# Designing a minibinder against a DUF4251 domain-containing protein

How can a helical binder cover a surface that mixes greasy side chains with acidic groups and exposed backbone? Burying nonpolar atoms is generally favorable, but polar groups stripped of water need new partners. This site on a DUF4251 domain-containing protein from Flavobacteriales poses that problem across several strands and loops. All structures and effects on binding here come from a computer model of the interface, not from measurements.

Target sequence: MFLTSCFSTRSVIDDNFLVDDSSYSIEGNYSITFYFPQPYGEMYADLEIYFEDNDIKSKVYWFDGEEYILIKINKTELIDNTVFIDLVDQEVGNVEMEVYFVDANSISGFYAGQFRLKGERIK

Starting binder, 94 residues: PTKEERRRAQFRLLVILGQVLKQPELDGRDELFGDLTNEERIQTFANIFSAALDGEPASEEDKENGLNIVNKAHENGYMKEEDLEEFLAVIYSV

Computed backbone of the complex, before any changes:
């Protein structure tokens, strides 16, 4: 049985405790839209969030206009209701994504601190 | 360089700018670059990059704001000299 109480900060419930059925509500695949100003506009990625031996992990596939490219991840951290992902762009270096879980199927956040992102769970 | 190559290089600079603007905010010094919001500072460079890609001049206001942002970021240790040089090259091209 998975925890069904993945509500953000229900103070009387220990949401940071990972039982045998762990934080199932945030695991999954998400289709992300990034909102950059013109001339760049909307960009896309797929985000996978999963747990490996109680450690949160992620994969980010950036859409380059023709195909999705796996981006190297240095670190994924879950702090409260926020996932922080340290990506390695070959030209920029380290870039941070902040991911907030709005509800069971929706995320929001920021890329590089300033550029909004939104996402929806895929299946 | 091709237009596509310039577009990618400028996108890299836009991402760098986003990270650069985060540091004064964390330090409680987000007014360092003047009265503009970070959204307006980002838009300043979006305008400059768009002008550069289209081969058109940018507004004097955008160029002035852009210069103020990157010079102050570098002077205060938030931006590397190598990145400053890339930003300046674009600003002076428009």
């Amino acid at each position: 049985m998975f925890l069904t109480s993945c509500f953000s900060t229900r103070s009387v419930i220990d949401d940071n405790f990972l039982v045998d059925d762990s934080s199932y509500s945030i695991e999954g695949n998400y289709s992300i839209t990034f909102y950059f100003p013109q001339p760049y506009g909307e960009m896309y990625a797929d985000l996978e969030i999963y747990f490996e031996d109680n450690d949160i992990k992620s994969k980010v596939y950036w859409f380059d206009g023709e195909e999705y490219i796996l981006i190297k991840i240095n670190k994924t951290e879950l702090i409260d209701n926020t996932v922080f992902i340290d990506l390695v762009d070959q030209e920029v270096g380290n870039v941070e994504m902040e991911v907030y879980f709005v509800d069971a199927n929706s995320i929001s956040g920021f890329y590089a601190g300033q550029f909004r992102l939104k996402g929806e769970r895929i299946k | 360089p091709t237009k596509e190559e310039r577009r990618r290089a400028q996108f890299r600079l836009l991402v760098i700018l986003g990270q650069v603007l985060k540091q004064p905010e964390l330090d409680g010094r987000d007014e360092l670059f003047g009265d503009l919001t970070n959204e307006e500072r980002i838009q300043t460079f979006a305008n400059i990059f768009s002008a550069a890609l289209d081969g058109e001049p940018a507004s004097e206001e955008d160029k002035e704001n852009g210069l103020n942002i990157v010079n102050k970021a570098h002077e205060n240790g938030y931006m590397k000299e190598e990145d400053l040089e890339e930003f300046l090259a674009v600003i002076y091209s428009v």

The binder meets the target with helices 1 and 3. Each mutant is made from, and compared with, the current lead, which at first is the starting design.

1. Q: Binder L14 (helix 1) rests on target P37, Y40 and F115, binder G18 grazes target A112, Q114 and F115, and binder I42 (helix 3) lies against target P37, Q114 and F115. What do L14F, G18V and I42H do together?

A: They are predicted to impair binding severely and are discarded. The model finds no reliable placement for the binder. Crowding around target F115 is plausible, but no single mutation can be blamed.

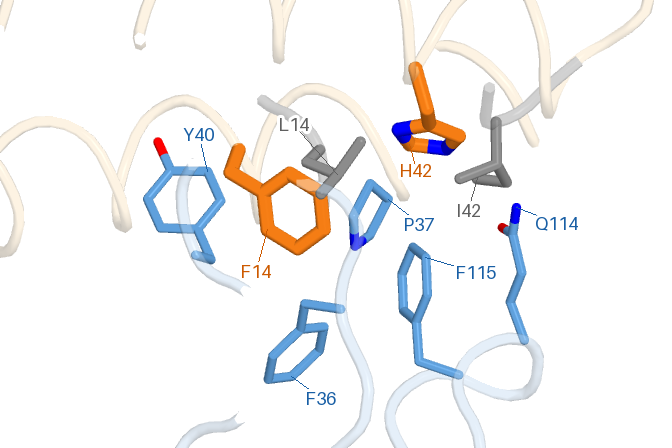
L14F and I42H near target P37, Y40, Q114 and F115, with old side chains gray, new ones orange and target residues blue. In every panel, a dashed line is a polar contact in that particular model; the text counts only contacts that most of the models share.

2. Q: Binder G18 sits at the edge of contact with target A112, Q114 and F115. How does G18A alone fare?

A: It is predicted to be neutral, so the current lead stays. The alanine packs against target Q114 and F115 and makes a backbone hydrogen bond to Q114. Lost contacts, from binder N38 to target Q114 and binder I42 to target P37, may offset this.

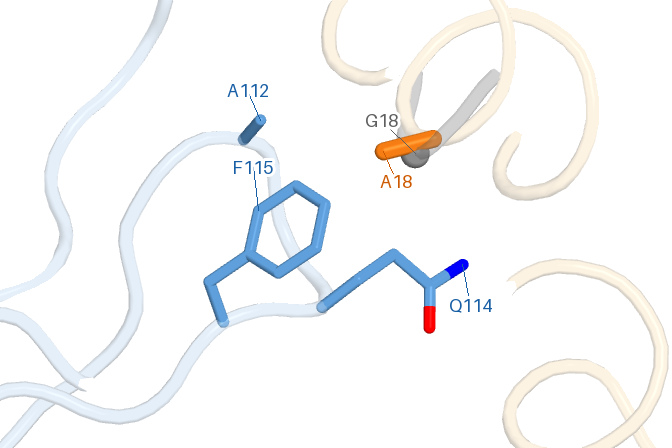
G18A beside target A112, Q114 and F115.

3. Q: On helix 1, binder L21 brushes target Q114, and binder K22 brushes target E98, G113 and Q114. On helix 3, binder F49 leans on target Y40. What follows from L21E, K22R and F49N?

A: This mutant is far less likely to bind, by the model, and is dropped. No dependable complex emerges. Losing the ring beside target Y40 may contribute, as may the new negative charge.

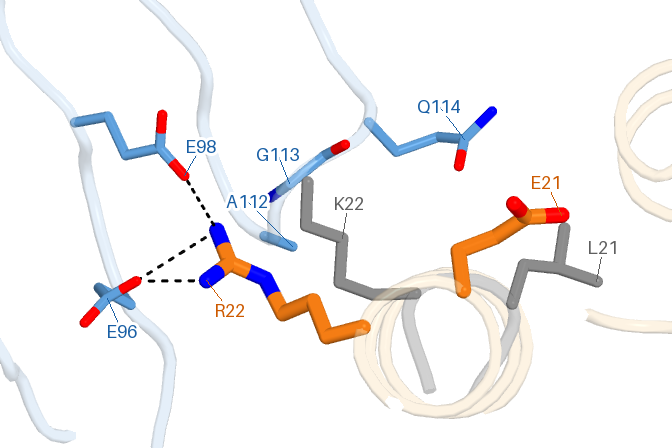
K22R and L21E near target E96, E98, G113 and Q114.

4. Q: Binder R7 (helix 1) hydrogen-bonds to the target P39 backbone and lies along target Y40. Binder G18 skims target A112, Q114 and F115, while binder N38 (helix 3) contacts target Q114. What about R7M, G18Q and N38Y?

A: The trio underperforms badly in silico and is not kept. Its placement is uncertain, but methionine cannot donate arginine's side-chain hydrogen bond, and two enlarged residues might compete for room near target Q114.

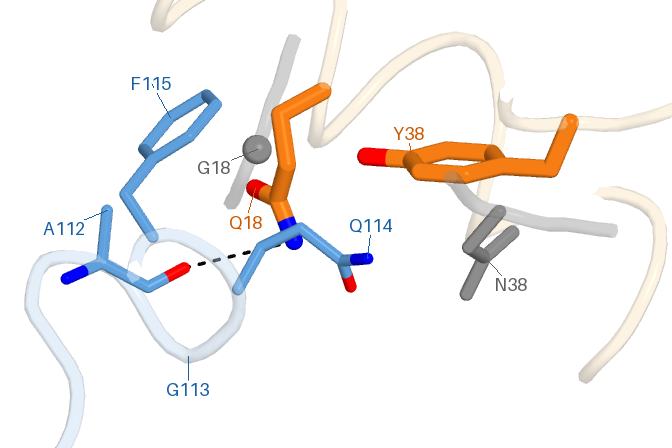
G18Q and N38Y with target A112, G113, Q114 and F115.

5. Q: Along helix 1, binder F11 nestles among target F36, Y40, M43 and W62, while binder Q10 and I16 lightly touch target Y40 and V92, respectively. How do Q10I, F11M and I16D perform?

A: They are predicted to diminish binding greatly, and the current lead stands. No trustworthy pose results. Removing a ring from an aromatic cluster and placing a carboxylate near valine are both possible costs.

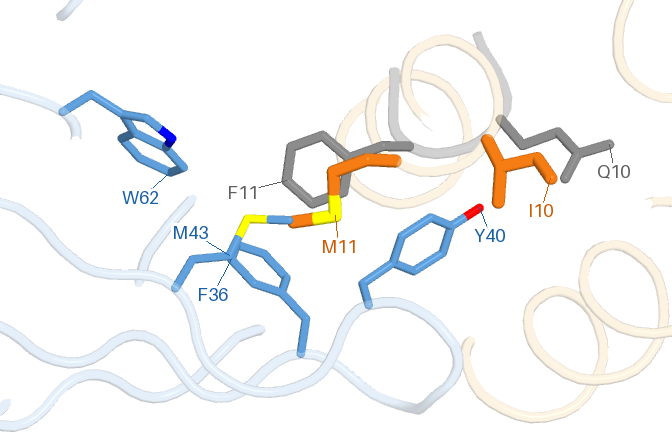
F11M and Q10I, laid onto the earlier design's pose, with target F36, Y40, M43 and W62.

6. Q: Binder I16 grazes target V92, binder F49 rests on target Y40, and binder L53 (helix 3) just reaches target P39. What is the effect of I16V, F49L and L53R?

A: The set is predicted to be strongly deleterious and is rejected. Binder V16 has no persistent contact, and L49 and R53 only skim the target. Polar contacts appear elsewhere, including a salt bridge from binder R8 to target E91, but binder F11 loses target W62, and binder V15 and Q19 lose target V95. The lost packing may outweigh the gains.

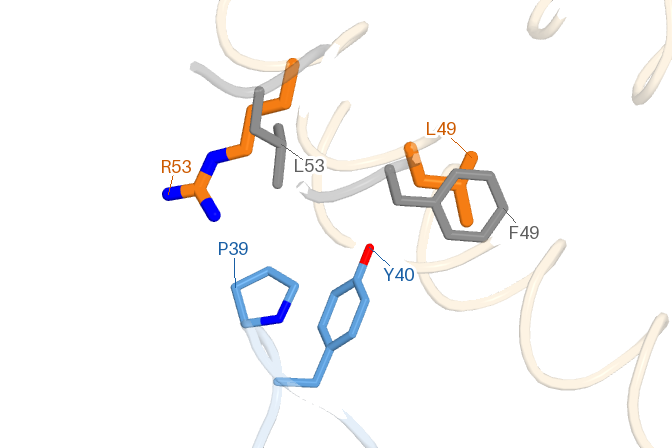
L53R and F49L beside target P39 and Y40.

7. Q: Binder L14 contacts target P37, Y40 and F115. Further along helix 1, Q19 meets target V95 and A112, and binder K22 brushes target E98, G113 and Q114. What happens with L14Q, Q19N and K22V?

A: By the model, binding becomes much less likely, so none is retained. Binder Q14 loses target P37, binder N19 trades its packing for a hydrogen bond to the target N94 backbone, and binder V22 stays peripheral. A polar amide amid the target's rings is a reasonable suspect, though it is not tested alone.

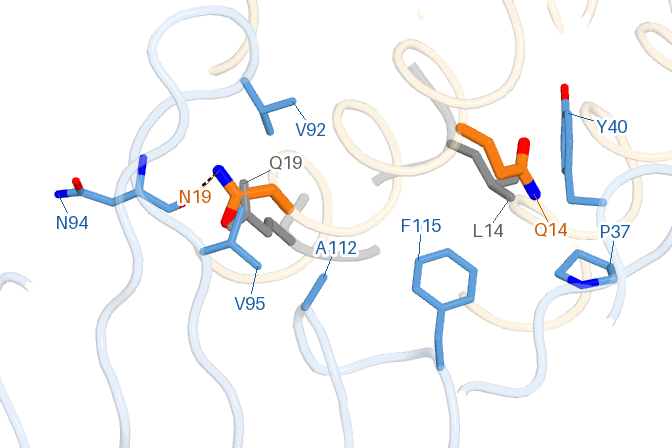
L14Q and Q19N with target P37, Y40, N94, V95 and F115.

8. Q: Binder L53 makes glancing contact with target P39. What does L53I do?

A: Predicted binding is essentially unchanged, and leucine stays. Isoleucine grazes target P39 and Y40, while binder K22 gains target G113 and binder F11 loses target W62. Exchanging similar side chains at the rim probably matters little.

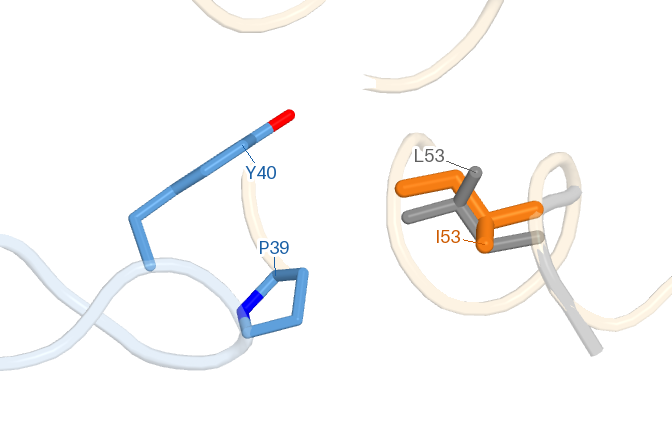
L53I near target P39 and Y40.

9. Q: Binder Q43, on helix 3, lightly touches target P37. How does Q43L fare?

A: It performs on a par with the current lead in silico and is not adopted. Leucine makes no lasting target contact, suggesting that this position contributes little.

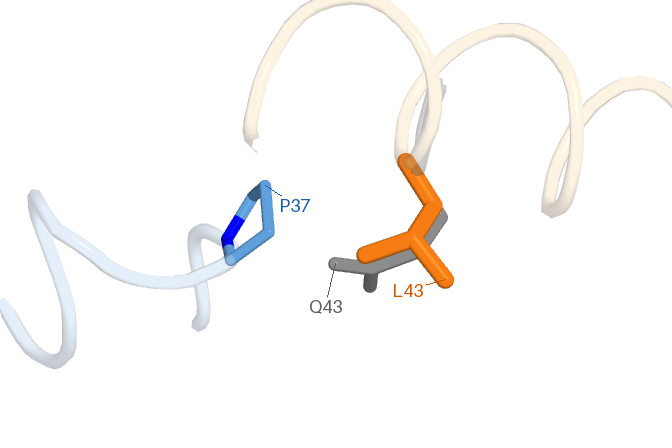
Q43L with target P37.

10. Q: Binder F11 sits among target F36, Y40, M43 and W62. What comes of adding a hydroxyl through F11Y?

A: The mutation is predicted to improve binding, and this mutant becomes the current lead. Tyrosine keeps target F36, Y40 and M43, leaves W62, and reaches D89, E91 and V92, hydrogen-bonding to D89. Binder R8 also forms a salt bridge with target E91, although binder V15 and Q19 lose some packing. Tyrosine probably suits this spot because its ring serves the nonpolar cluster while its hydroxyl pairs with the neighboring carboxylate.

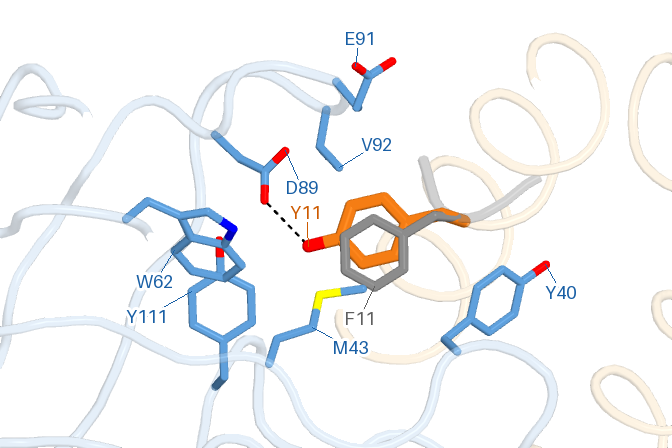
F11Y among target Y40, M43, W62, D89, E91 and V92.

11. Q: Binder K80 lies in a loop and has no regular contact with the target. What does K80S change?

A: The model predicts a neutral effect, and the F11Y design remains the current lead. Serine also makes no stable contact, which likely explains the result.

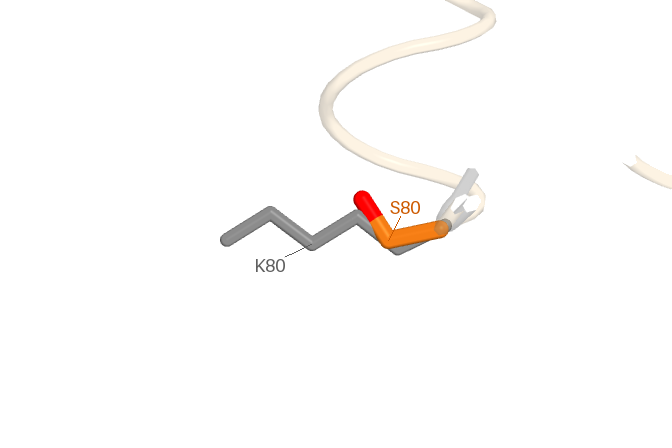
K80S, with no target residue close enough to be drawn.

12. Q: Binder Y11 occupies the aromatic cluster and bonds to target D89, binder Q19 contacts target A112, and binder E31 (helix 2) has no consistent target partner. What results from Y11F, Q19M and E31G?

A: This mutant underperforms by a wide margin in silico and is set aside. Binder F11 loses target D89, E91 and V92, binder M19 lies against target V92 and V95, and binder G31 remains uninvolved. New contacts elsewhere, including a salt bridge from binder K22 to target E96, do not rescue it. Given mutant 10, the missing hydroxyl probably explains part of the drop.

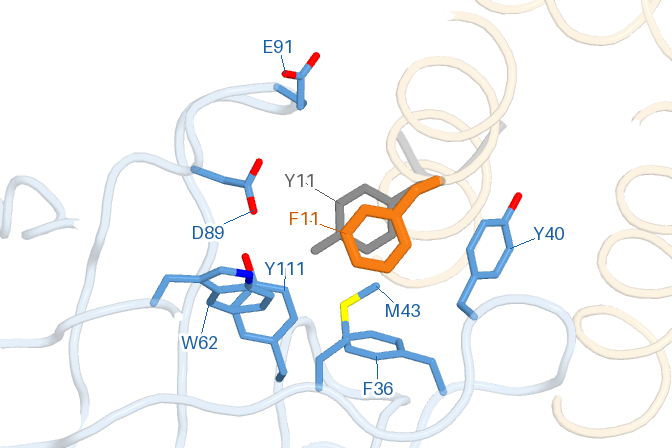
Y11F with target F36, Y40, M43, D89 and E91.

13. Q: With tyrosine at position 11, binder G18 still skims target A112, Q114 and F115. How does G18A do in this setting?

A: It is about as likely to bind as the current lead, by the model, and is not carried forward. Alanine settles against target Q114 and F115. Binder Q19 bonds to the target N94 backbone and binder L53 gains target P39, but binder Q19, K22 and N38 each lose packing, so the changes may cancel.

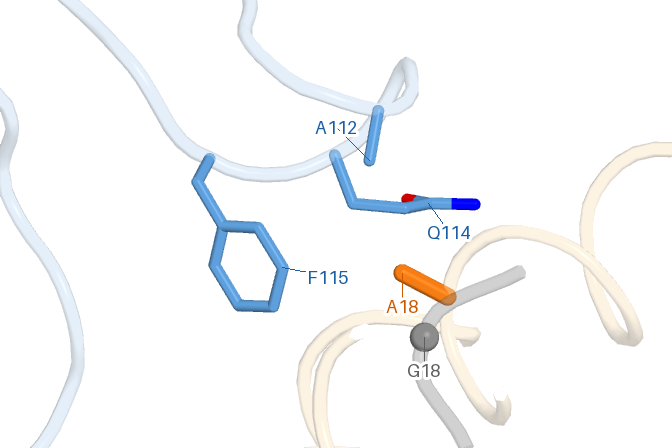
G18A near target A112, Q114 and F115.

14. Q: On helix 1, binder Q10 grazes target Y40, binder G18 grazes target A112, Q114 and F115, and binder P24 has no sustained target contact. What do Q10L, G18A and P24V do?

A: Together they are predicted to boost binding, and all three enter the current lead. Binder A18 rests on target Q114 and F115, while binder L10 and V24 add no contacts. Binder R7 gains a backbone hydrogen bond with target Y40, and binder Q19 exchanges target A112 for the N94 backbone. Since G18A alone is neutral, the gain seems to need at least one other mutation. The contacts do not fully explain it, though replacing proline or adding leucine might steady the helix.

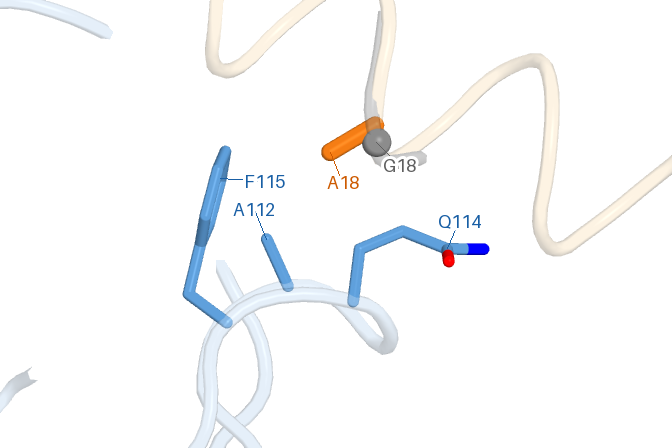
G18A alongside target A112, Q114 and F115.

15. Q: Binder R7 now hydrogen-bonds to the backbone of target P39 and Y40, binder N38 contacts target Q114, and binder L53 rests on target P39. How do R7Y, N38F and L53F fare?

A: They are predicted to impair binding sharply, leaving the current lead in place. Binder Y7 lies against target Y40 and M43 without arginine's hydrogen bonds, binder F38 keeps target Q114, and binder F53 disengages. A salt bridge from binder K22 to target E98 also disappears. Added rings apparently cannot make up for these losses.

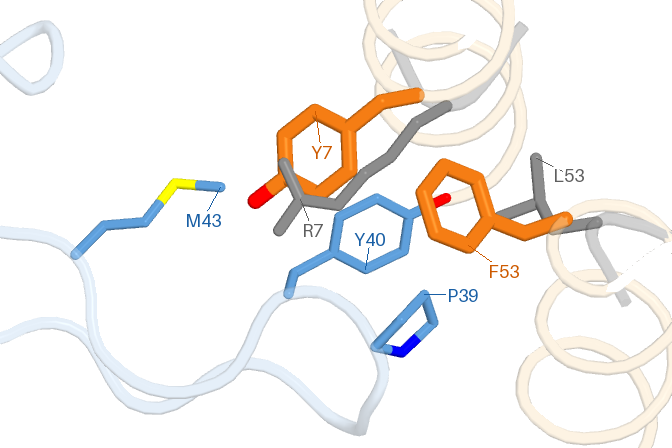
R7Y and L53F with target P39, Y40 and M43.

16. Q: On helix 1, binder R12 lies across target E91 and V92, binder Q19 bonds to the target N94 backbone, and binder L21 brushes target Q114. What about R12M, Q19A and L21F?

A: The combination is predicted to be highly deleterious and is not kept. Binder M12 retains only target V92, binder A19 loses the hydrogen bond, and binder F21 remains marginal. Packing on target G113 and Q114 also thins. Removing polar partners for target E91 and N94 may be responsible.

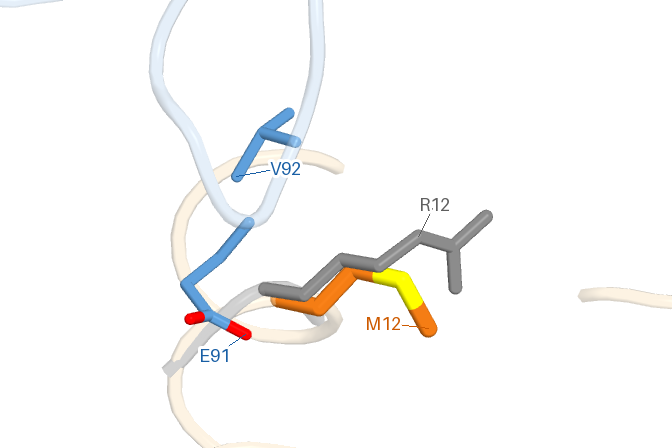
R12M beside target E91 and V92.

The best design overall is mutant 14, which carries Q10L, F11Y, G18A and P24V. It far outperforms the starting design in silico, and its interface is predicted with confidence.

Final binder: PTKEERRRALYRLLVILAQVLKQVELDGRDELFGDLTNEERIQTFANIFSAALDGEPASEEDKENGLNIVNKAHENGYMKEEDLEEFLAVIYSV

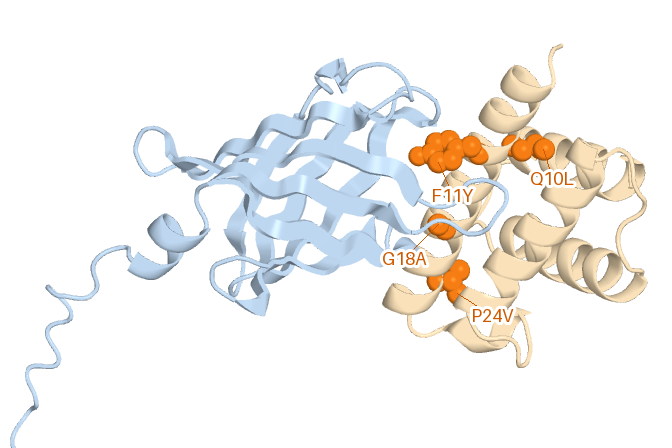
The whole final complex, with the target pale blue, the binder pale orange and side chains that differ from the start as orange spheres.

For this target, the predictions favor a nonpolar center bordered by specific polar contacts. The clearest preference is tyrosine at binder position 11, packing against target F36, Y40 and M43 while hydrogen-bonding to D89. Aliphatic binder residues L14, I42, A46 and L53 cover the patch formed by target P37, P39, Y40 and F115, and binder V15 covers target V92. At binder position 18, glycine and alanine both fit, and alanine is favored in combination with L10 and V24.

Around that center, the favored design uses long polar side chains: binder R7 for the target P39 and Y40 backbone, binder R8 and R12 for target E91, binder Q19 for the target N94 backbone, and binder K22 for target E98. The predictions discourage polar replacements at binder positions 14, 42 and 49, extra bulk at 14 and 18, and nonpolar or aromatic replacements at 7, 12 and 19. These cautions all come from combined mutations, so each remains tentative on its own.